Side-chain swaps in a minibinder against PilZ

Our target was the pilus assembly protein PilZ from Alteromonadaceae.

Target sequence: MEAIPLEFRSVQDLYKSYMAFLPEGGLFIETSRQYEMEYELELDVLVPNAIDSLKVTGKVCWINPVSASSATPQGIGVVFTEDKQHLKDRIETMLGGLLNSSEPTFTM

Starting binder sequence: MDKDFYRILGKINKAQVLLERKVAKGDYSYIDKIEKEFEKIFEEAKDIMSKRVGKRFKKFEKKLIKELRRLNKASQ

This is the structural model for those sequences.
């Protein structure tokens, strides 16, 4: 299983990548690599100000193609399928009121 | 995992990918057809997405419709 390390340096970076519309949670990964829908992978995520990363298993559920705009960069959205370390809860706690924001994200 | 939710999500993303690719090529000949396809998808989606996603789905729908109208106007 492929593993992708992700580091979020700010809560705003986390907000732009977090796919809050997914009931299970999910993260957008900016990448030029080609993936297919349903591709299974592991994310190794360091949220802002954390010492240790958290691991989650997920699968590709969203694809942004090559884009003329930085607002929707090329990459993949990964829905969490096995979240033993409770990354979803950690992210949503950190985002807090930003979960209700209408500001654009990299996906929806 | 809810199969109906993710099936509809896939339709939304696939249509958005098609739109972005047409725009990147400067091909606006299908904007009306793409808009009709989105209307069909959003109508199919409204019960599930309103219950599972709520206000965020409505905001996404509004944003996408606004972008489609902008592209349609620019294609004239």

Every structure and outcome here reflects how a computer model saw the interface, and none was measured in a laboratory.

We began with E20V, in the binder's first helix, and the predicted effect was neutral. The glutamate had only grazed the target's P65, whereas valine settled against its ring. That small nonpolar gain came with the loss of the contact between binder M1 and target K59. The starting design remained our reference, the best design so far.

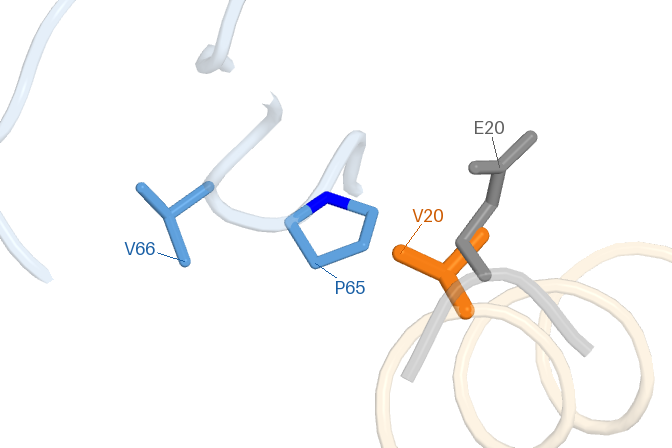
E20V beside target P65 and V66, with the old side chain in gray, the new one in orange and target residues in blue. Here and below, any dashes link polar atoms that lie close in one sampled model; a bond that most other predictions lack is treated as absent in the text.

The next mutant paired F5Y with L9Y in the same helix, and the modelled interaction got weaker. Position 5 traded target L22 for F21. Y9 reached well beyond the leucine's partners, target F21 and W62, even hydrogen bonding to T107. Meanwhile, binder Y6 lost its hold on target L22 and E24, so the bulkier pair may have displaced a useful neighbor.

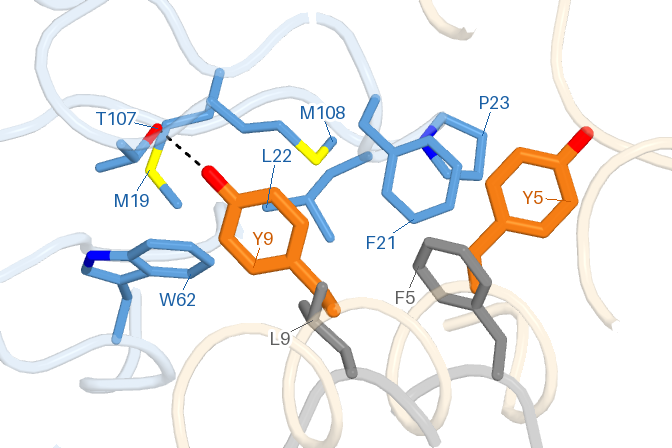
L9Y and F5Y among target F21, L22, P23, W62 and T107.

With M1L in the binder's opening loop and E67M in its third helix, the predicted effect was positive. Leucine lay against target E24, K59 and V79, just as methionine had, and position 67 had no lasting partner either way. Binder K59 gained a hydrogen bond to target S102, but the contacts did not reveal which swap mattered. Both entered the reference.

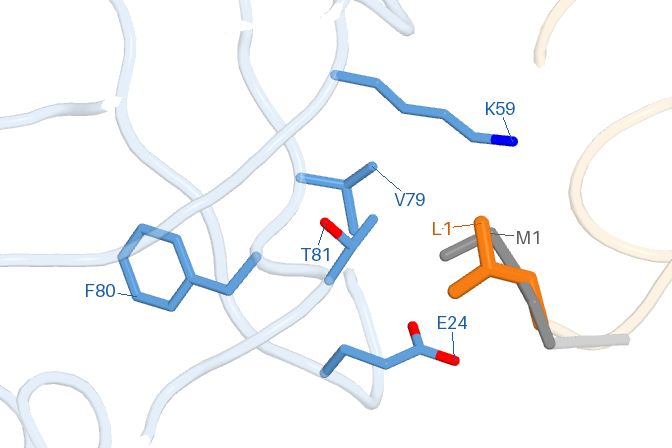
M1L with target E24, K59 and V79.

F5N and R56P together made the binder far less likely to bind, by the model. In the first helix, N5 gave up the phenylalanine's contact with target P23. In the third, P56 sat against target A20 and F21, without the arginine's hydrogen bond to the S101 backbone. The binder shifted, and its Y6 let go of target L22 and E24. Proline's tendency to disrupt helices could have contributed, as could the missing aromatic ring.

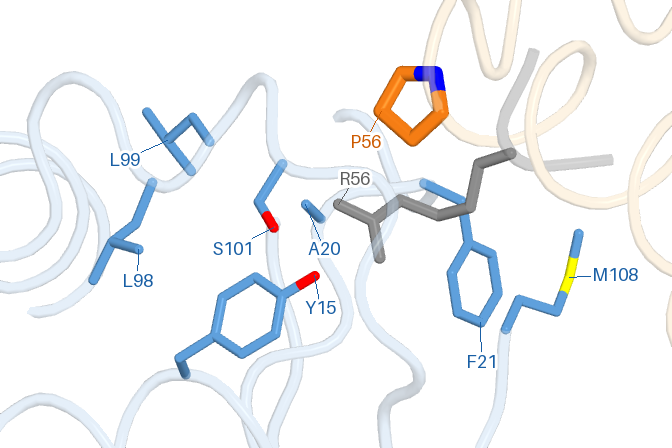
R56P near target A20, F21, S101 and M108.

Then came R7K and L18I, both in the first helix, and the modelled interaction got stronger. Neither position held a steady contact with the target, before or after. Binder F57 newly rested on target M108, so an indirect adjustment of the helices was possible, though the contacts gave no direct explanation. This mutant became the reference.

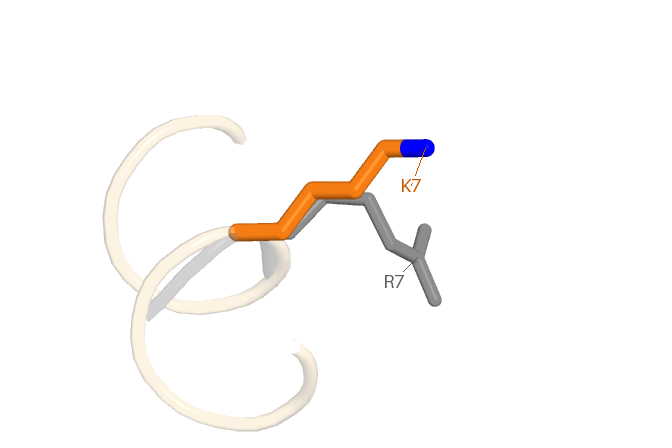
R7K on the binder, with no target residue near enough to draw.

I12E with N13D was expected to reduce affinity sharply. In the reference, these first-helix residues faced the target: I12 brushed its M108, while N13 lay against its W62 and I63 and hydrogen bonded to the I63 backbone. The mutant could not be placed reliably at all. Two negative charges would plausibly suit this greasy patch poorly, and aspartate lacks the amide with which asparagine donates a hydrogen bond.

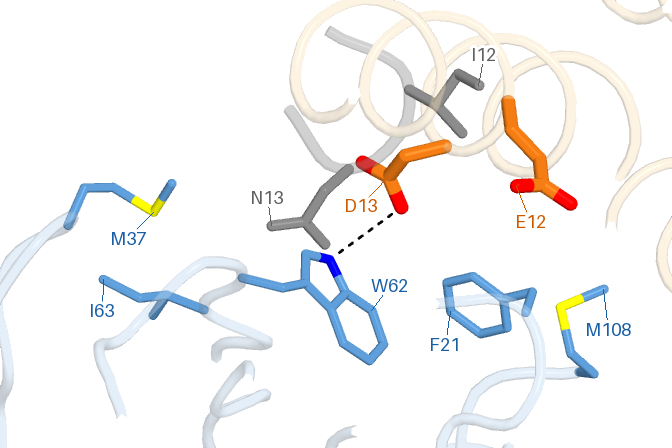
N13D and I12E with target W62, I63 and M108.

A single swap in the third helix, K63E, had a positive predicted effect. The lysine had scarcely reached target T72, while the glutamate rested on P104. Binder I12 now engaged target W62 and M108, and binder R56 hydrogen bonded to the M108 backbone, although binder K59 lost its bonds to target S102. The benefit may have come from this wider resettling, and E63 was carried forward.

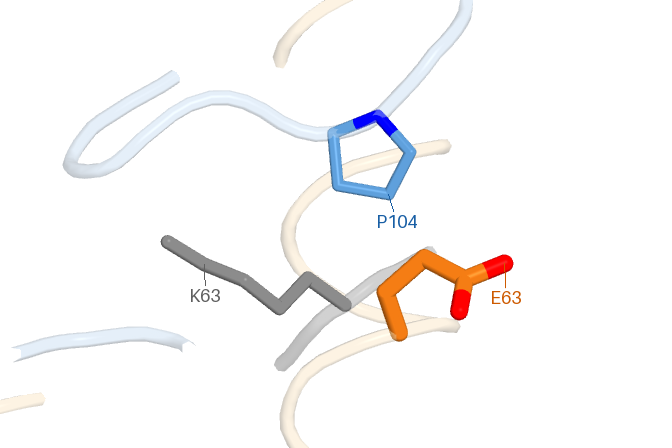
K63E beside target P104, with the old binder laid onto the new pose.

When A24V in the first helix was combined with F60K in the third, the modelled interaction got much weaker. V24 only skimmed the target loop from V66 to A68. Binder F60 had nestled against target W62, T107 and M108, and lysine replaced all that with a hydrogen bond to the T107 backbone. Losing the aromatic ring seemed the likelier cause, though the swaps were not separated.

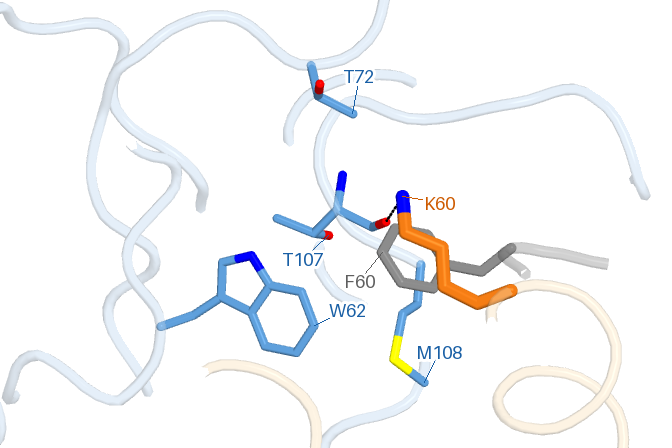
F60K with target W62, T72, T107 and M108.

The third-helix pair F57W and E63R had a strongly negative predicted effect. Tryptophan lost the phenylalanine's contact with target M108 and hardly reached F21. Arginine left target P104 and formed hydrogen bonds to Y15 and the backbone of S101, S102, E103 and M108. Yet binder I12 and R56 both lost their grip on M108. Apparently the new bonds could not make up for the arrangement they replaced.

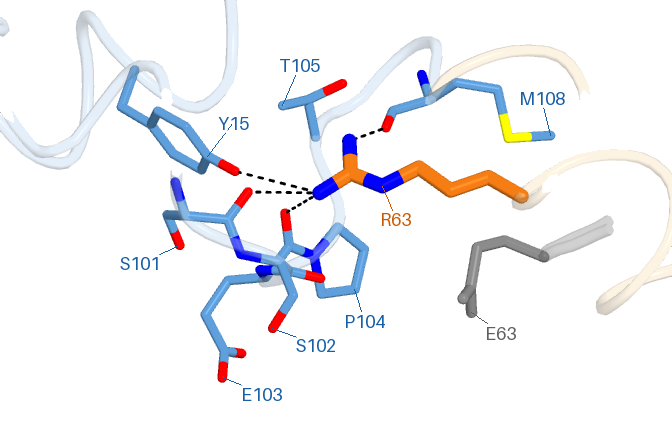
E63R near target Y15, S101 through T105, and M108, with the old binder superposed on the new pose.

R52D and E63Q, also in the third helix, were expected to reduce affinity. Binder R52 had hydrogen bonded to the backbone of target L99, and the shorter aspartate found no regular partner. Glutamine exchanged the contact with target P104 for a bond to the S102 backbone. Either loss could have mattered, so the reference kept R52 and E63 without our learning which.

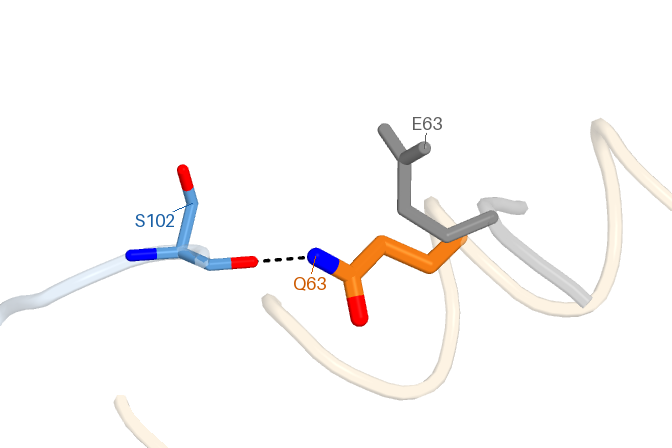
E63Q beside target S102, with the old binder overlaid on the new pose.

The mutant carrying E20L and E61A was more likely to bind, by the model. Leucine kept the contact with target P65 but gave up the hydrogen bonds that E20 had by then formed to S67 and T72. Along the first helix, Q16 gained a bond to the target's I63 backbone, V17 met target I63, and R21 met target P65. Position 61, in the third helix, stayed out of contact. Leucine may have seated the helix better, but valine had made no difference earlier, and E61A could have contributed. Both swaps joined the reference.

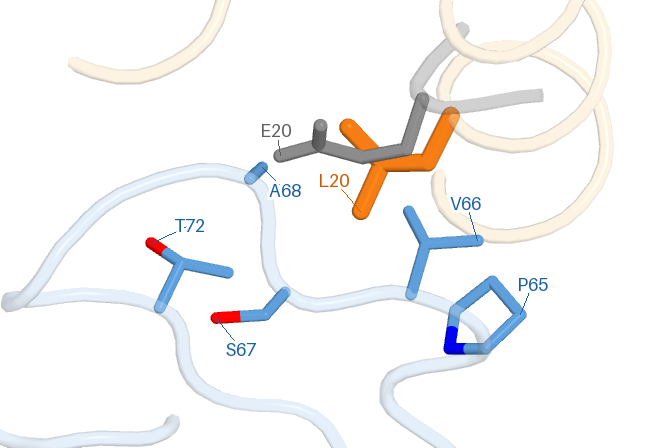
E20L with target P65, V66, S67 and T72.

Next, Y6H came with F60K, and the predicted effect was negative. In the first helix, histidine preserved the tyrosine's hydrogen bond to target E24 and its contact with V79, but lost L22. This time K60 touched target M108 and bonded to T72 and the T105 backbone, while again leaving W62. Both mutants with this lysine had fared poorly, suggesting that polar bonds were no substitute for the ring.

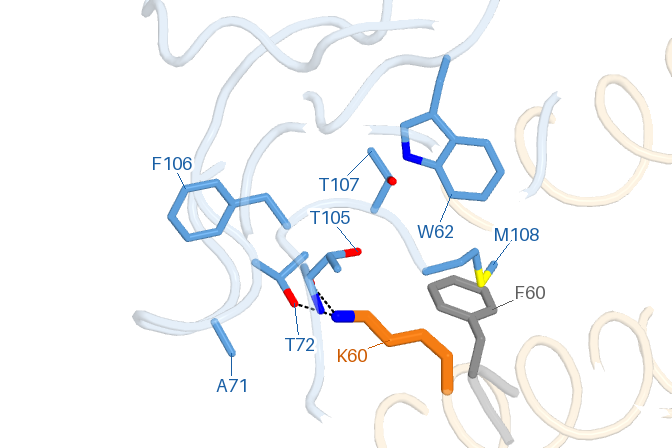
F60K among target W62, T72, T105 and M108.

N13M in the first helix and V53M in the third weakened the modelled interaction greatly. M13 still lay against target W62 and I63 and added M37, but it could not make the asparagine's hydrogen bond to the I63 backbone. M53 kept target F21 and extended to M108, while binder I12 lost both W62 and M108. The missing bond and crowding by longer side chains were both plausible causes.

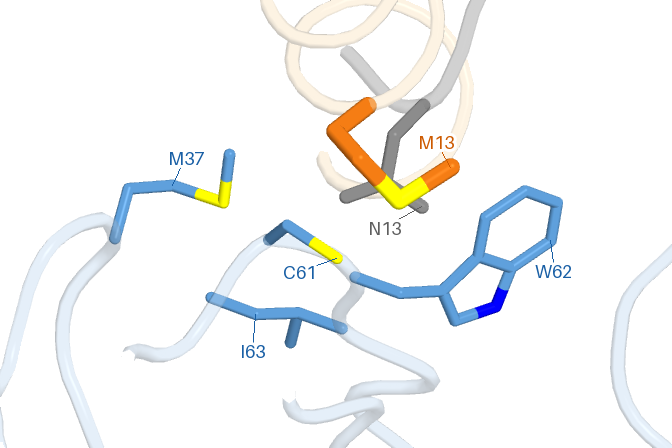
N13M with target M37, C61, W62 and I63.

With L1M and N72H, expected affinity was essentially unchanged. Restoring methionine to the binder's opening loop kept target E24 and V79 and regained K59, while position 72, in the third helix, made no consistent contact as either residue. Position 1 appeared to accept either nonpolar side chain, and the reference stood.

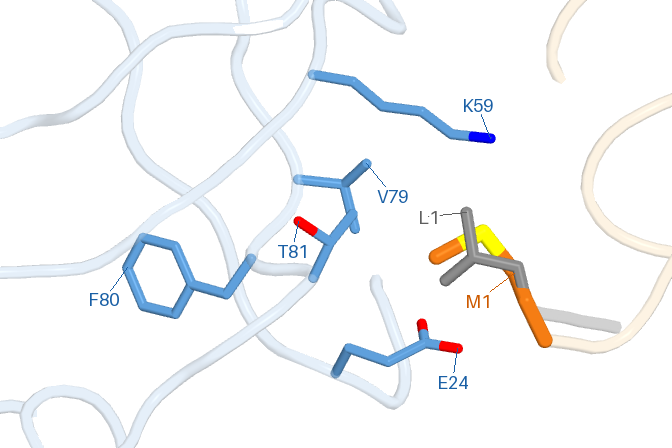
L1M near target E24, K59 and V79.

V17Y and R21L left the binder about as likely to bind, by the model. Tyrosine covered target I63 and P65 as valine had, and leucine took over the arginine's contact with P65. Binder Q16 lost its bond to the target's I63 backbone. This stretch of the first helix seemed tolerant, but neither swap was retained.

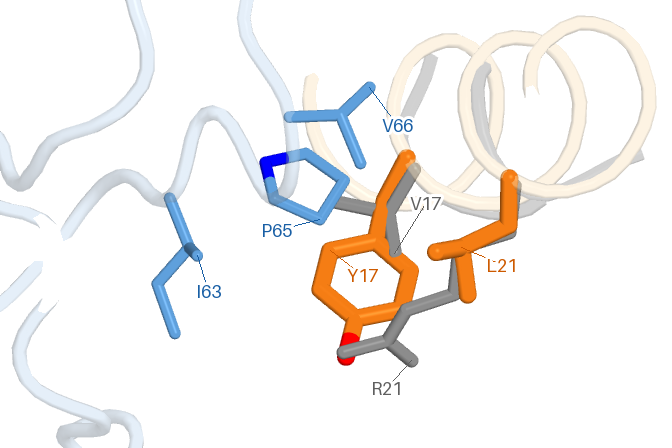
V17Y and R21L beside target I63, P65 and V66.

On its own, I12F had a negative predicted effect. Phenylalanine touched the same target residues as isoleucine, W62 and M108, so the contacts did not explain the decline. Perhaps the larger, rigid ring fitted less comfortably between the first helix and the target.

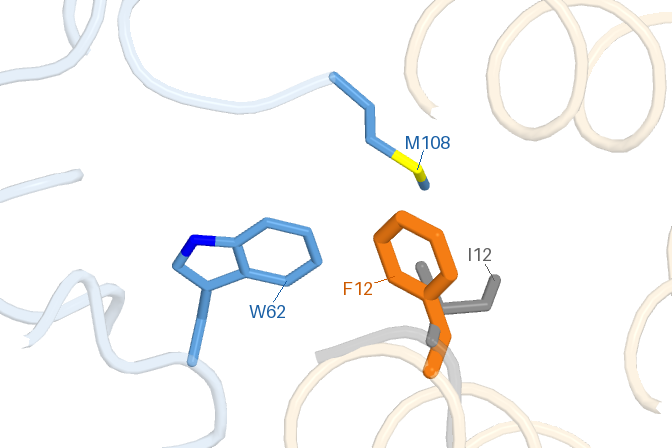
I12F with target W62 and M108.

For V17I with R56K, the modelled interaction stayed about the same. Isoleucine maintained the valine's contacts with target I63 and P65. In the third helix, lysine lost the arginine's hydrogen bond to the target's M108 backbone and only brushed F21, S101 and M108. That bond appeared dispensable in this pairing, and the reference did not change.

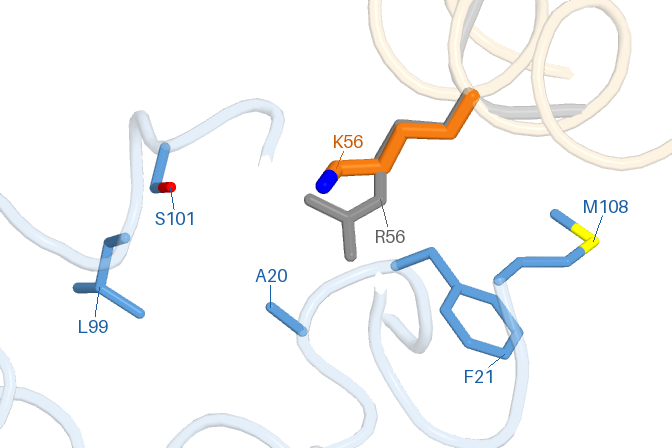
R56K near target F21, S101 and M108.

The best design overall therefore carried M1L, R7K, L18I, E20L, E61A, K63E and E67M. By the model, it was far more likely to bind than the starting design, and its interface was predicted with confidence.

Final binder sequence: LDKDFYKILGKINKAQVILLRKVAKGDYSYIDKIEKEFEKIFEEAKDIMSKRVGKRFKKFAKELIKMLRRLNKASQ

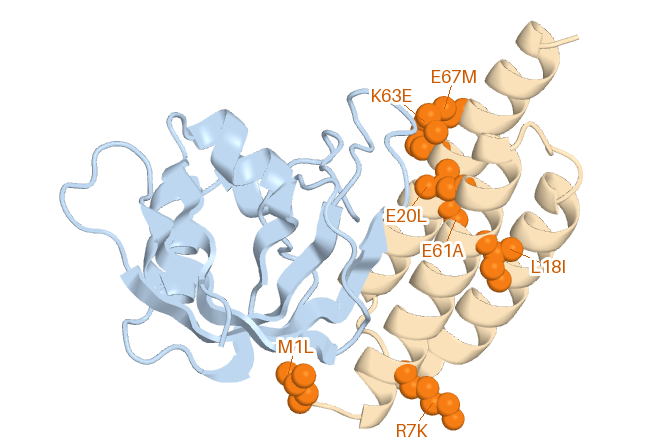
The final complex, with the target in pale blue, the binder in pale orange and side chains that differ from the start as orange spheres.

So what did this target want from a binder? The predictions favored nonpolar coverage of target F21, W62 and M108, supplied by L9 and I12 from the binder's first helix and V53, F57 and F60 from its third. Shape seemed to count, since isoleucine did better than phenylalanine at position 12. Beside that patch, they favored asparagine at binder position 13, bonded to the target's I63 backbone, and tyrosine at position 6, bonded to target E24, with binder F5 resting on target P23.

At the edges, the predictions tolerated more than one side chain at binder positions 1, 17 and 21, where the alternatives kept contact with target V79 or P65. They favored glutamate over lysine at binder position 63, and leucine at position 20 in the company of alanine at 61.

The changes to avoid, mostly inferred from paired swaps, were charges at binder positions 12, 13 and 60, extra bulk around the central patch, and proline within the third helix. New hydrogen bonds were no guarantee of a gain, and the predictions generally favored designs that kept the nonpolar fit around target W62 and M108 intact.